Substitutions in a minibinder against a bacterial HxlR-type helix-turn-helix protein

The target is a bacterial HTH hxlR-type domain-containing protein, with this sequence: MVSCPTKCPCMEYCPLGSALKIIGGKWKLPILCALHQDGTTRYNTLKRKIAGITNTMLVSSLKELEEDGLIVRRQYMEMPVRVEYTLTDVCDDLMPILKQLAQWGVKVHTKES

The starting design is a 68-residue minibinder: SRIRRLISEAAQAVKDGDEARAYRNLYQAFYYIATGLQPPGEPDEDIDELYEEAMNVYRLYKEKFLNQ

In silico complex, binder last:
Amino acid sequence: MVSCPTKCPCMEYCPLGSALKIIGGKWKLPILCALHQDGTTRYNTLKRKIAGITNTMLVSSLKELEEDGLIVRRQYMEMPVRVEYTLTDVCDDLMPILKQLAQWGVKVHTKES
Amino acid sequence: SRIRRLISEAAQAVKDGDEARAYRNLYQAFYYIATGLQPPGEPDEDIDELYEEAMNVYRLYKEKFLNQ
């Protein structure tokens, strides 16, 4: 397949659509933002910081983020057990994009007020 | 819940003087608390509360088996 044109939509492959599948859903962006703000973070802290998230939703979201290479999970072999999550360097280019998207969202919301 | 059963089993193992069983159950309870990786169908419990309950048993474990 030839490369898709730069303008949207792309009928055979949409890089933007693929990116949104990786970071989409209700919980992944809040998780990424929390890890960006606080750095390496424990599971219990993430659960506390993200209002309304259940254990099931947090576990599944973390698993997907890990599978997609956006976070790493580290377990320390100690008692009590400590497990921490950290953004990978893949997120170095992503977080500035998300910040600009958030700024655009604020501009749109502010004009409507 | 699975976590509460693990904590209860650890407490009983401490009372029984069974250090290995107490350690295994405490470790597994803390693992589930720290990761959320419980089997499907477990309730969405207050993990801070469960952590405190597990810590209470762990303190008894340390006192009995580690003289701490």
């Amino acid at each position: 397949m030839v490369s898709c044109p730069t303008k949207c939509p792309c009928m055979e492959y949409c890089p933007l659509g693929s990116a949104l599948k990786i970071i989409g859903g209700k919980w992944k962006l809040p998780i990424l933002c929390a890890l960006h703000q606080d750095g390496t973070t424990r599971y219990n802290t993430l659960k506390r910081k993200i209002a309304g998230i259940t254990n099931t939703m947090l576990v599944s979201s973390l698993k997907e983020l890990e599978e997609d290479g956006l976070i790493v999970r580290r377990q320390y072999m100690e008692m009590p057990v400590r497990v921490e999550y950290t953004l990978t360097d893949v997120c170095d280019d992503l977080m500035p994009i998300l910040k600009q998207l958030a700024q655009w969202g604020v501009k749109v919301h502010t004009k409507e007020s | 819940s699975r976590i509460r059963r693990l904590i209860s089993e650890a407490a009983q193992a401490v009372k029984d003087g069974d250090e290995a069983r107490a350690y295994r159950n405490l470790y597994q309870a803390f693992y589930y608390i720290a990761t959320g990786l419980q089997p499907p169908g477990e309730p969405d419990e207050d993990i801070d509360e469960l952590y405190e309950e597990a810590m209470n048993v762990y303190r008894l474990y340390k006192e009995k088996f580690l003289n701490q």

All structures and binding outcomes described here are computational predictions, not measurements.

1. The F30R/D48E mutant is predicted to be a far worse binder than the starting design. F30, on the binder's second helix, lies against the target's M79, P80 and V81, while D48, on the third helix, forms a salt bridge with the target's R48. The mutant cannot be placed reliably. Glutamate keeps the charge, so I suspect the arginine on that hydrophobic loop, though the pair cannot be separated here.

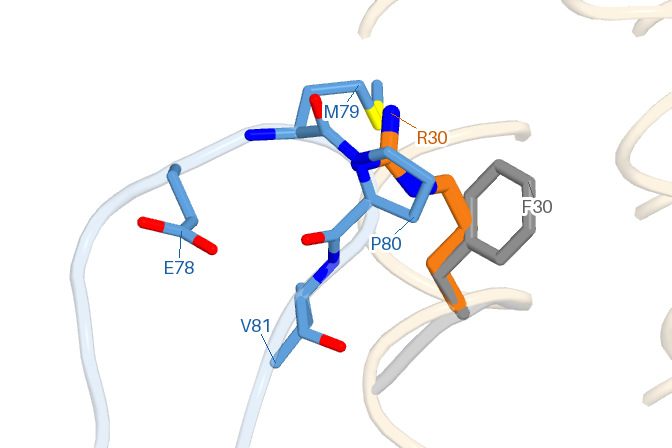
F30R laid onto the earlier design's pose near target residues M79, P80 and V81, with the old side chain gray, the new one orange and the target's residues blue. Throughout, dashed lines are the polar contacts of just the one model drawn; the text follows the consensus of the predictions, so the two can differ.

2. My guess from the modelling is that A34I weakens binding. Isoleucine meets the same target residues as alanine, V81 and V83. The binder's Y27 picks up the target's M77, but its F30 loses V81 and its D48 loses the salt bridge. The branched side chain may shift the second helix without reaching any new partner itself.

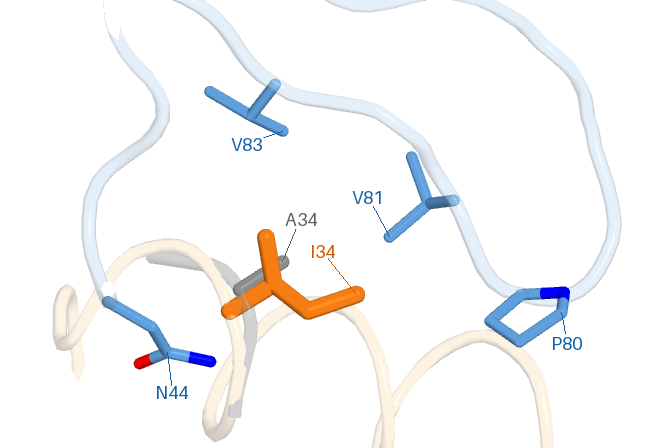
A34I beside the target's V81 and V83.

3. Our calculations indicate that Y27W/G36I strongly disfavors complex formation. In the binder, Y27 hydrogen-bonds to the target's Q75 and rests on M79 and V81, while the loop residue G36 only grazes the target's Y43 and V59. No dependable pose emerges. Tryptophan could crowd the interface, or isoleucine could strain a turn that needs glycine's flexibility.

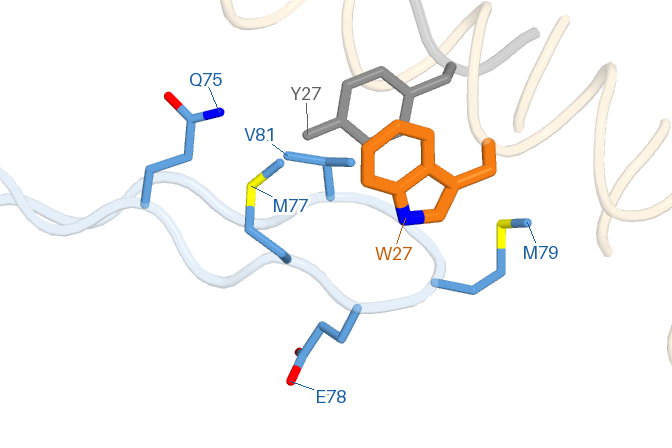
Y27W with the target's Q75, M77, M79 and V81.

4. The L26G mutant is expected to bind less well than the starting design. L26, on the second helix, is one of several binder side chains around the target's M79, and glycine leaves almost nothing of that contact. The hydrogen bond from the binder's Y27 to the target's Q75 also goes. Lost hydrophobic cover and a floppier helix are both plausible costs.

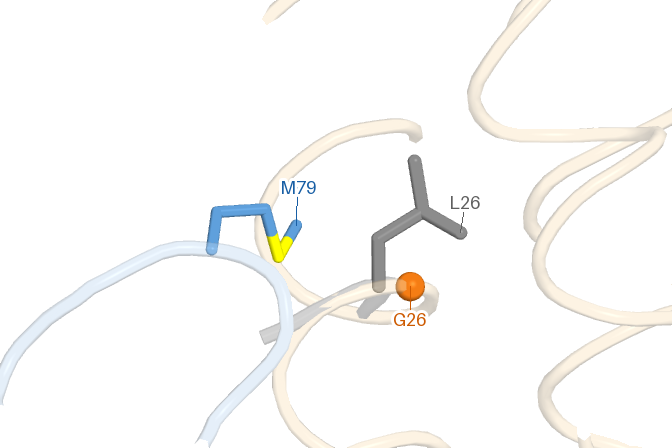
L26G next to the target's M79.

5. I would predict that Y31S/Y51L weakens binding. The binder's Y31 lies across the target's Q75 and V81, whereas Y51, on the third helix, only brushes the target's P80. The mutant's placement is uncertain. Y31 has more interface to lose, but removing Y51 might also disturb the binder's own packing.

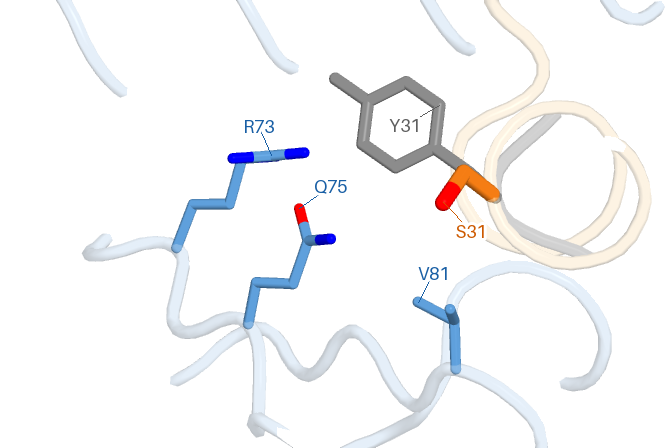
Y31S near the target's R73, Q75 and V81.

6. The calculations indicate that D44L disfavors the complex. From the loop before the binder's third helix, D44 forms a salt bridge with the target's K47, touches T54, and hydrogen-bonds to N55, including its backbone. Leucine merely leans on N55. The site appears to need a carboxylate that can both pair with a lysine and accept hydrogen bonds.

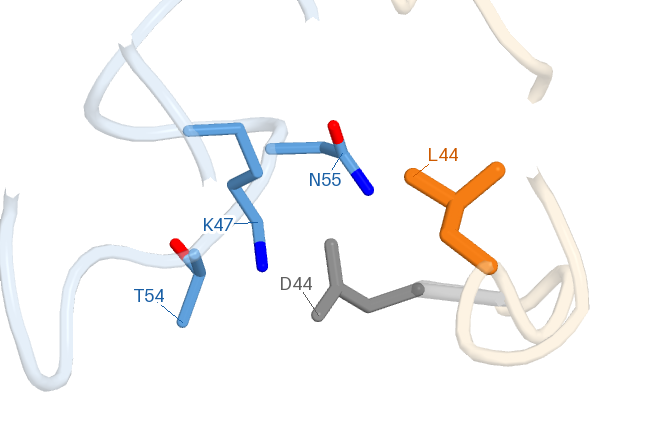
D44L among the target's K47, T54 and N55.

7. The I47F mutant is predicted to be a better binder than the starting design. On the binder's third helix, isoleucine sits against the target's N44 and K47, and phenylalanine reaches Y43 and N55 instead. The broad, flat ring probably fits this helical surface better, and it has an aromatic neighbor in the target's tyrosine. This mutant becomes the working design.

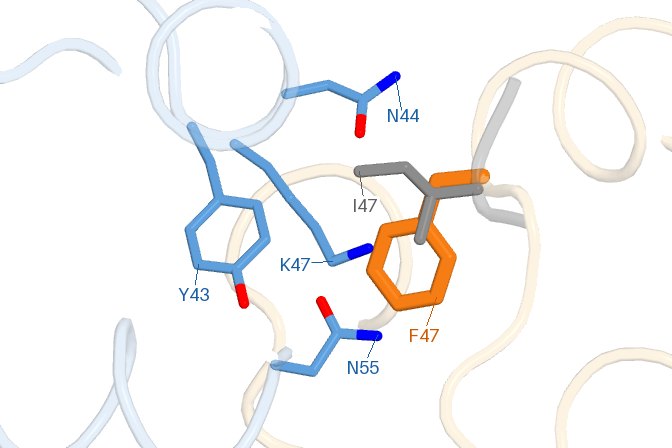
I47F with the target's Y43, N44, K47 and N55.

8. My reading of the prediction is that G36Y/D44T greatly weakens binding. A large ring replaces the binder's glycine near the target's Y43 and V59, and threonine removes the charge that pairs with the target's K47. The pose is unreliable. Having seen D44L, I suspect the lost aspartate, although both mutants that replace G36 have also fared very poorly.

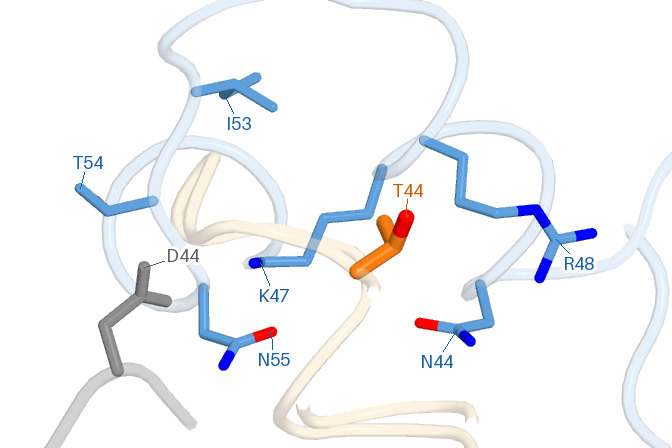
D44T laid onto the earlier design's pose near the target's K47, T54 and N55.

9. Our calculations indicate that T35N/D48E favors complex formation. At the end of the binder's second helix, asparagine trades threonine's contact with the target's V83 for a hydrogen bond to R73. The longer E48 keeps the salt bridge to the target's R48 and lies along both R48 and N44, giving up aspartate's hydrogen bond to N44.

Elsewhere in the binder, Q38 and the E45 backbone gain hydrogen bonds to the target's N55, and L26 regains M79, while Y27 loses its bond to Q75. Neither substitution can claim the credit alone, and both join I47F in the working design.

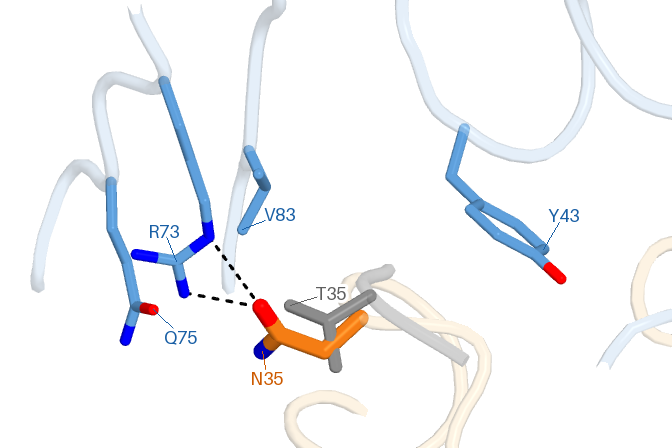
T35N near the target's R73, Q75 and V83.

10. E45K is expected to give a worse binder than the working design. This binder loop residue hydrogen-bonds to the target's N55 through its backbone, and lysine does the same, so the contacts do not explain the loss. A positive charge may simply be unwelcome near the target's K47 and R48.

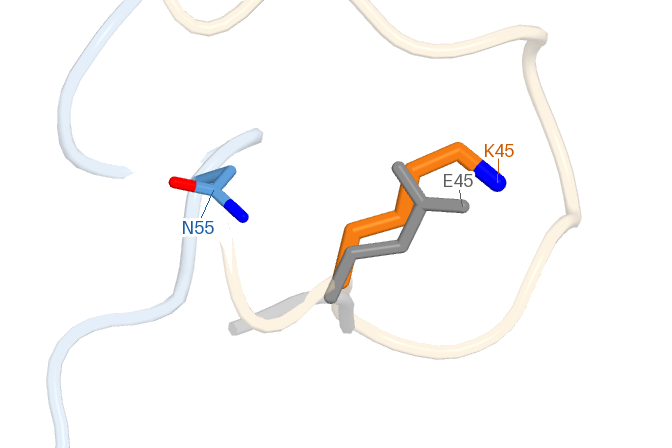
E45K beside the target's N55.

11. My guess from the models is that L26N/E48Q weakens binding considerably. Asparagine still touches the target's M79, but offers a polar group to a nonpolar side chain. Glutamine stays against the target's R48, yet loses the salt bridge and the contact with N44. The binder's Y31 also comes off the target's Q75. Either change in chemistry could be costly.

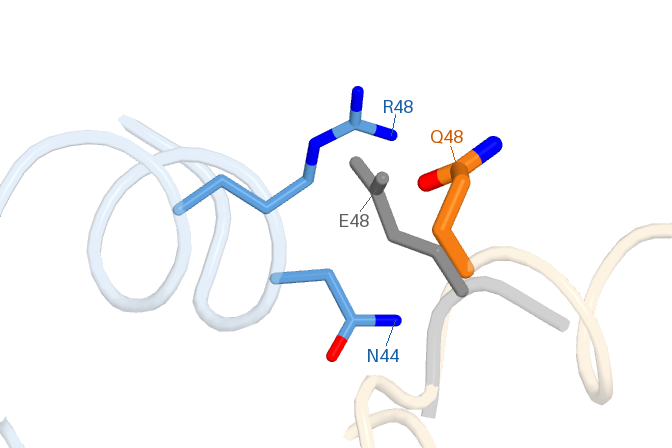
E48Q with the target's N44 and R48.

12. By our calculations, Y31F/E48W strongly disfavors the complex. Phenylalanine keeps the binder's ring over the target's Q75 and V81 in principle, dropping only a hydroxyl, while tryptophan puts uncharged bulk where glutamate paired with the target's R48. The mutant has no trustworthy pose. E48W is the more drastic change and my suspect, though neither is tested alone.

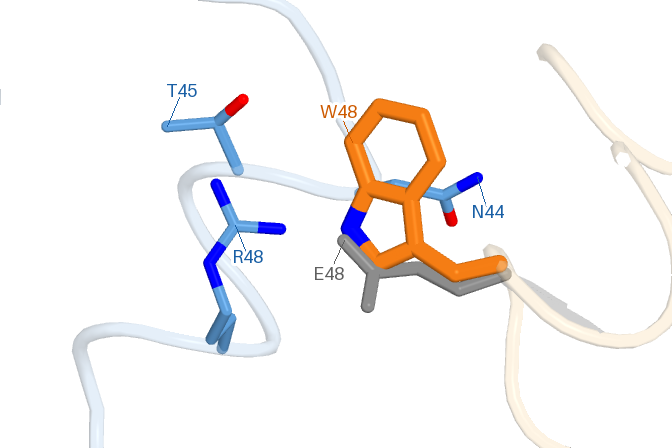
E48W laid onto the earlier design's pose near the target's N44, T45 and R48.

13. The Y27F/A34E mutant is predicted to bind better than the working design. The binder's Y27 has already lost its hydrogen bond, and phenylalanine keeps the target's M79 and V81 while adding M77. Glutamate retains alanine's contacts with the target's V81 and V83, adds R82, forms a salt bridge with R42 and hydrogen-bonds to the V83 backbone.

The binder's Y31 also reaches the target's M77, and the F47 backbone bonds to the target's N44. Unlike isoleucine, glutamate can apparently cross the valines and satisfy polar groups beyond them, although its share of the gain is not isolated. Both substitutions are carried forward.

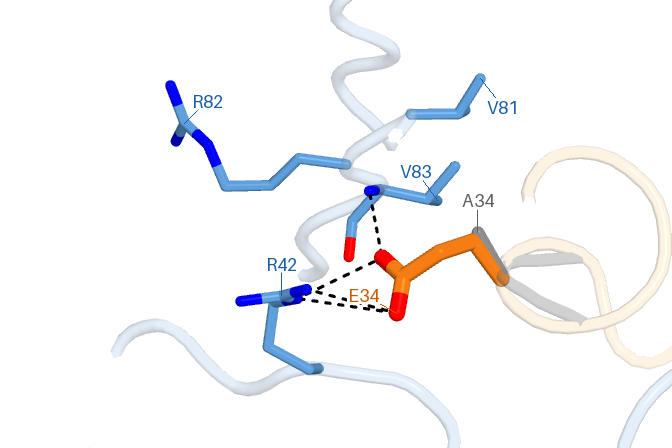
A34E with the target's R42, V81, R82 and V83.

14. I would predict that E34L/N35S weakens binding sharply. Leucine keeps only the target's V81, losing the R42 salt bridge and the bond to the V83 backbone. Serine gives up asparagine's hydrogen bonds, by now to the target's R73 and Q75, and instead touches V83 and bonds to Y85 through its backbone.

The binder's Y31 gains a bond to the target's Q75 and its F47 a contact with Y43, but F30 loses V81, Q38 loses N55 and F47 loses its bond to N44. The new contacts seem a poor exchange for the polar network.

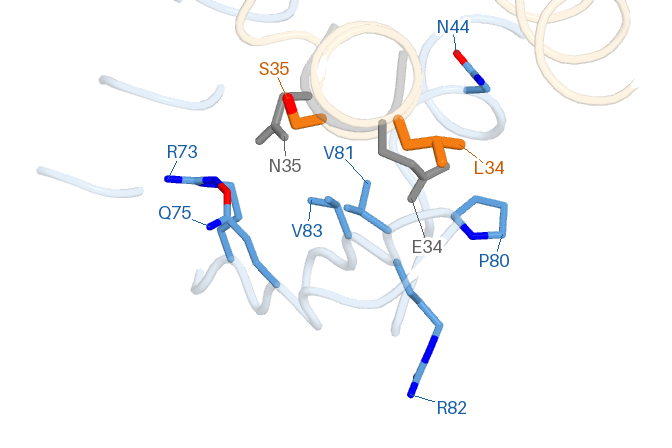
E34L/N35S with the target's R73, Q75, V81, R82 and V83.

15. The calculations indicate that Y23G/Q38G strongly disfavors complex formation. On the binder's second helix, Y23 covers the target's M79, which glycine hardly reaches. In the following loop, losing Q38 removes a hydrogen bond to the target's N55. The binder's Y58 gains a bond to the M79 backbone, apparently too little to offset losses in separate parts of the interface.

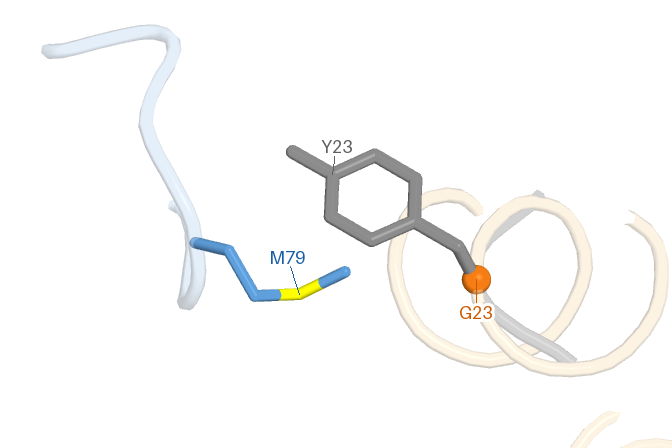
Y23G next to the target's M79.

16. The F27G/Y31S mutant is expected to be a worse binder than the working design. These binder rings, a helical turn apart, together cover the target's M77, M79 and V81, and their replacements make only glancing contact. The binder's L26 also loses M79, F30 loses V81 and N35 loses its bond to Q75, though D44 adds packing against the target's N55. The rings probably help seat the whole helix.

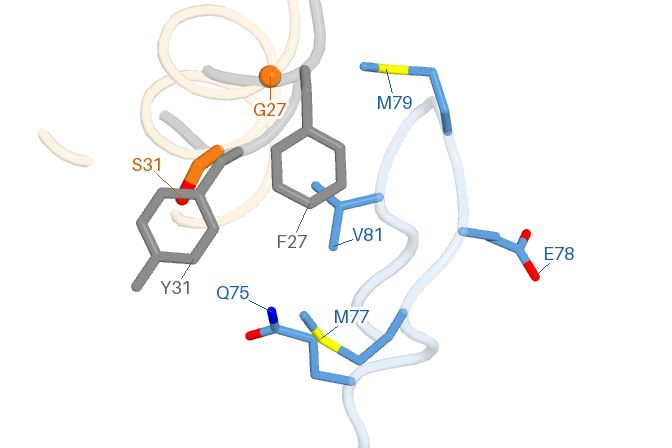
F27G/Y31S with the target's Q75, M77, M79 and V81.

17. My guess from the modelling is that F27M weakens binding. Methionine keeps the target's M79 and V81 but misses M77, and the binder's D44 again settles against the target's N55. Hydrophobicity alone seems insufficient here, and a rigid ring of phenylalanine's size probably spans the loop better than a flexible chain.

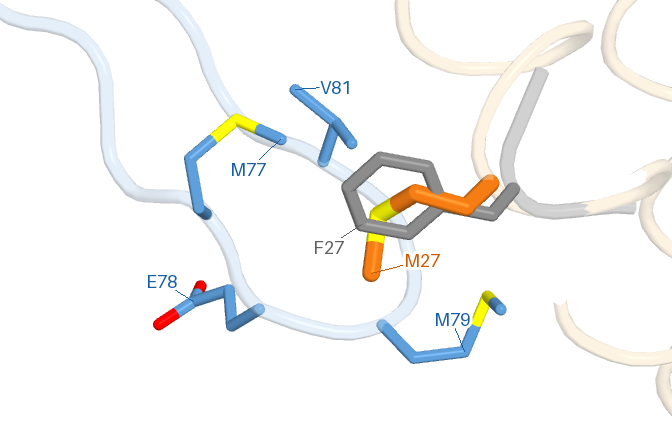
F27M with the target's M77, M79 and V81.

18. Our calculations indicate that E34W strongly disfavors the complex. Tryptophan cannot reproduce the glutamate's salt bridge to the target's R42 or accept the hydrogen bond from the V83 backbone, and the mutant cannot be positioned with any confidence. Lost charge and added bulk may both matter. This single substitution supports the view that the working design depends on E34.

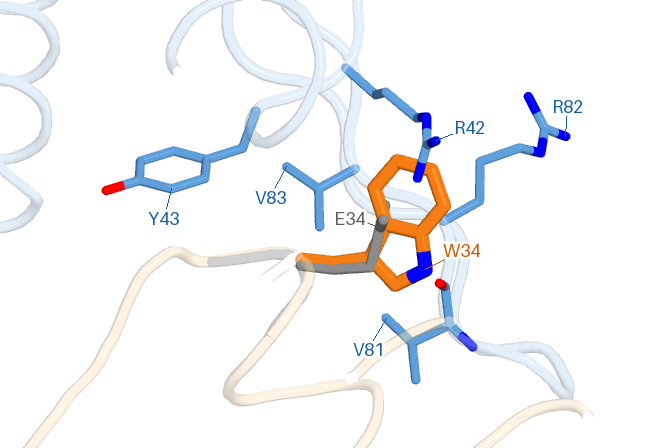
E34W with the target's R42, V81, R82 and V83.

The best design overall is mutant 13, which carries Y27F/A34E/T35N/I47F/D48E. It is predicted to bind far better than the starting design, and its interface is modelled with confidence.

Its sequence is: SRIRRLISEAAQAVKDGDEARAYRNLFQAFYYIENGLQPPGEPDEDFEELYEEAMNVYRLYKEKFLNQ

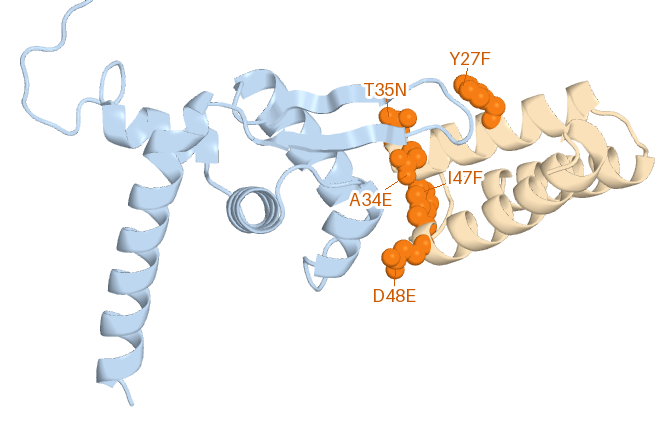
The final complex, with the target pale blue, the binder pale orange and the side chains that differ from the start as orange spheres.

The predictions favor a binder that wraps the target's M77 to V81 loop in hydrophobic, mostly aromatic side chains. The binder's Y23, L26, F27, F30, Y31 and Y58 do this, and all but Y31 touch the target's M79. Phenylalanine is preferred to methionine at binder position 27, and phenylalanine to isoleucine at position 47, which faces the target's helical surface near N55.

Around that patch, the predictions favor acids matched to the target's basic residues: the binder's E34 with R42, its D44 with K47 and its E48 with R48. E34 and D44 also bond to the target's backbone. Amides complete the polar network, with the binder's N35 reaching the target's R73 and Q75, and its Q38 reaching N55.

The models argue against hydrophobic bulk at binder position 34, loss of the acid at 44, lysine at 45, and trimming the side chains that cover the target's loop. On evidence from paired substitutions only, they also favor keeping an acid at binder position 48, keeping glycine at 36 and avoiding arginine at 30.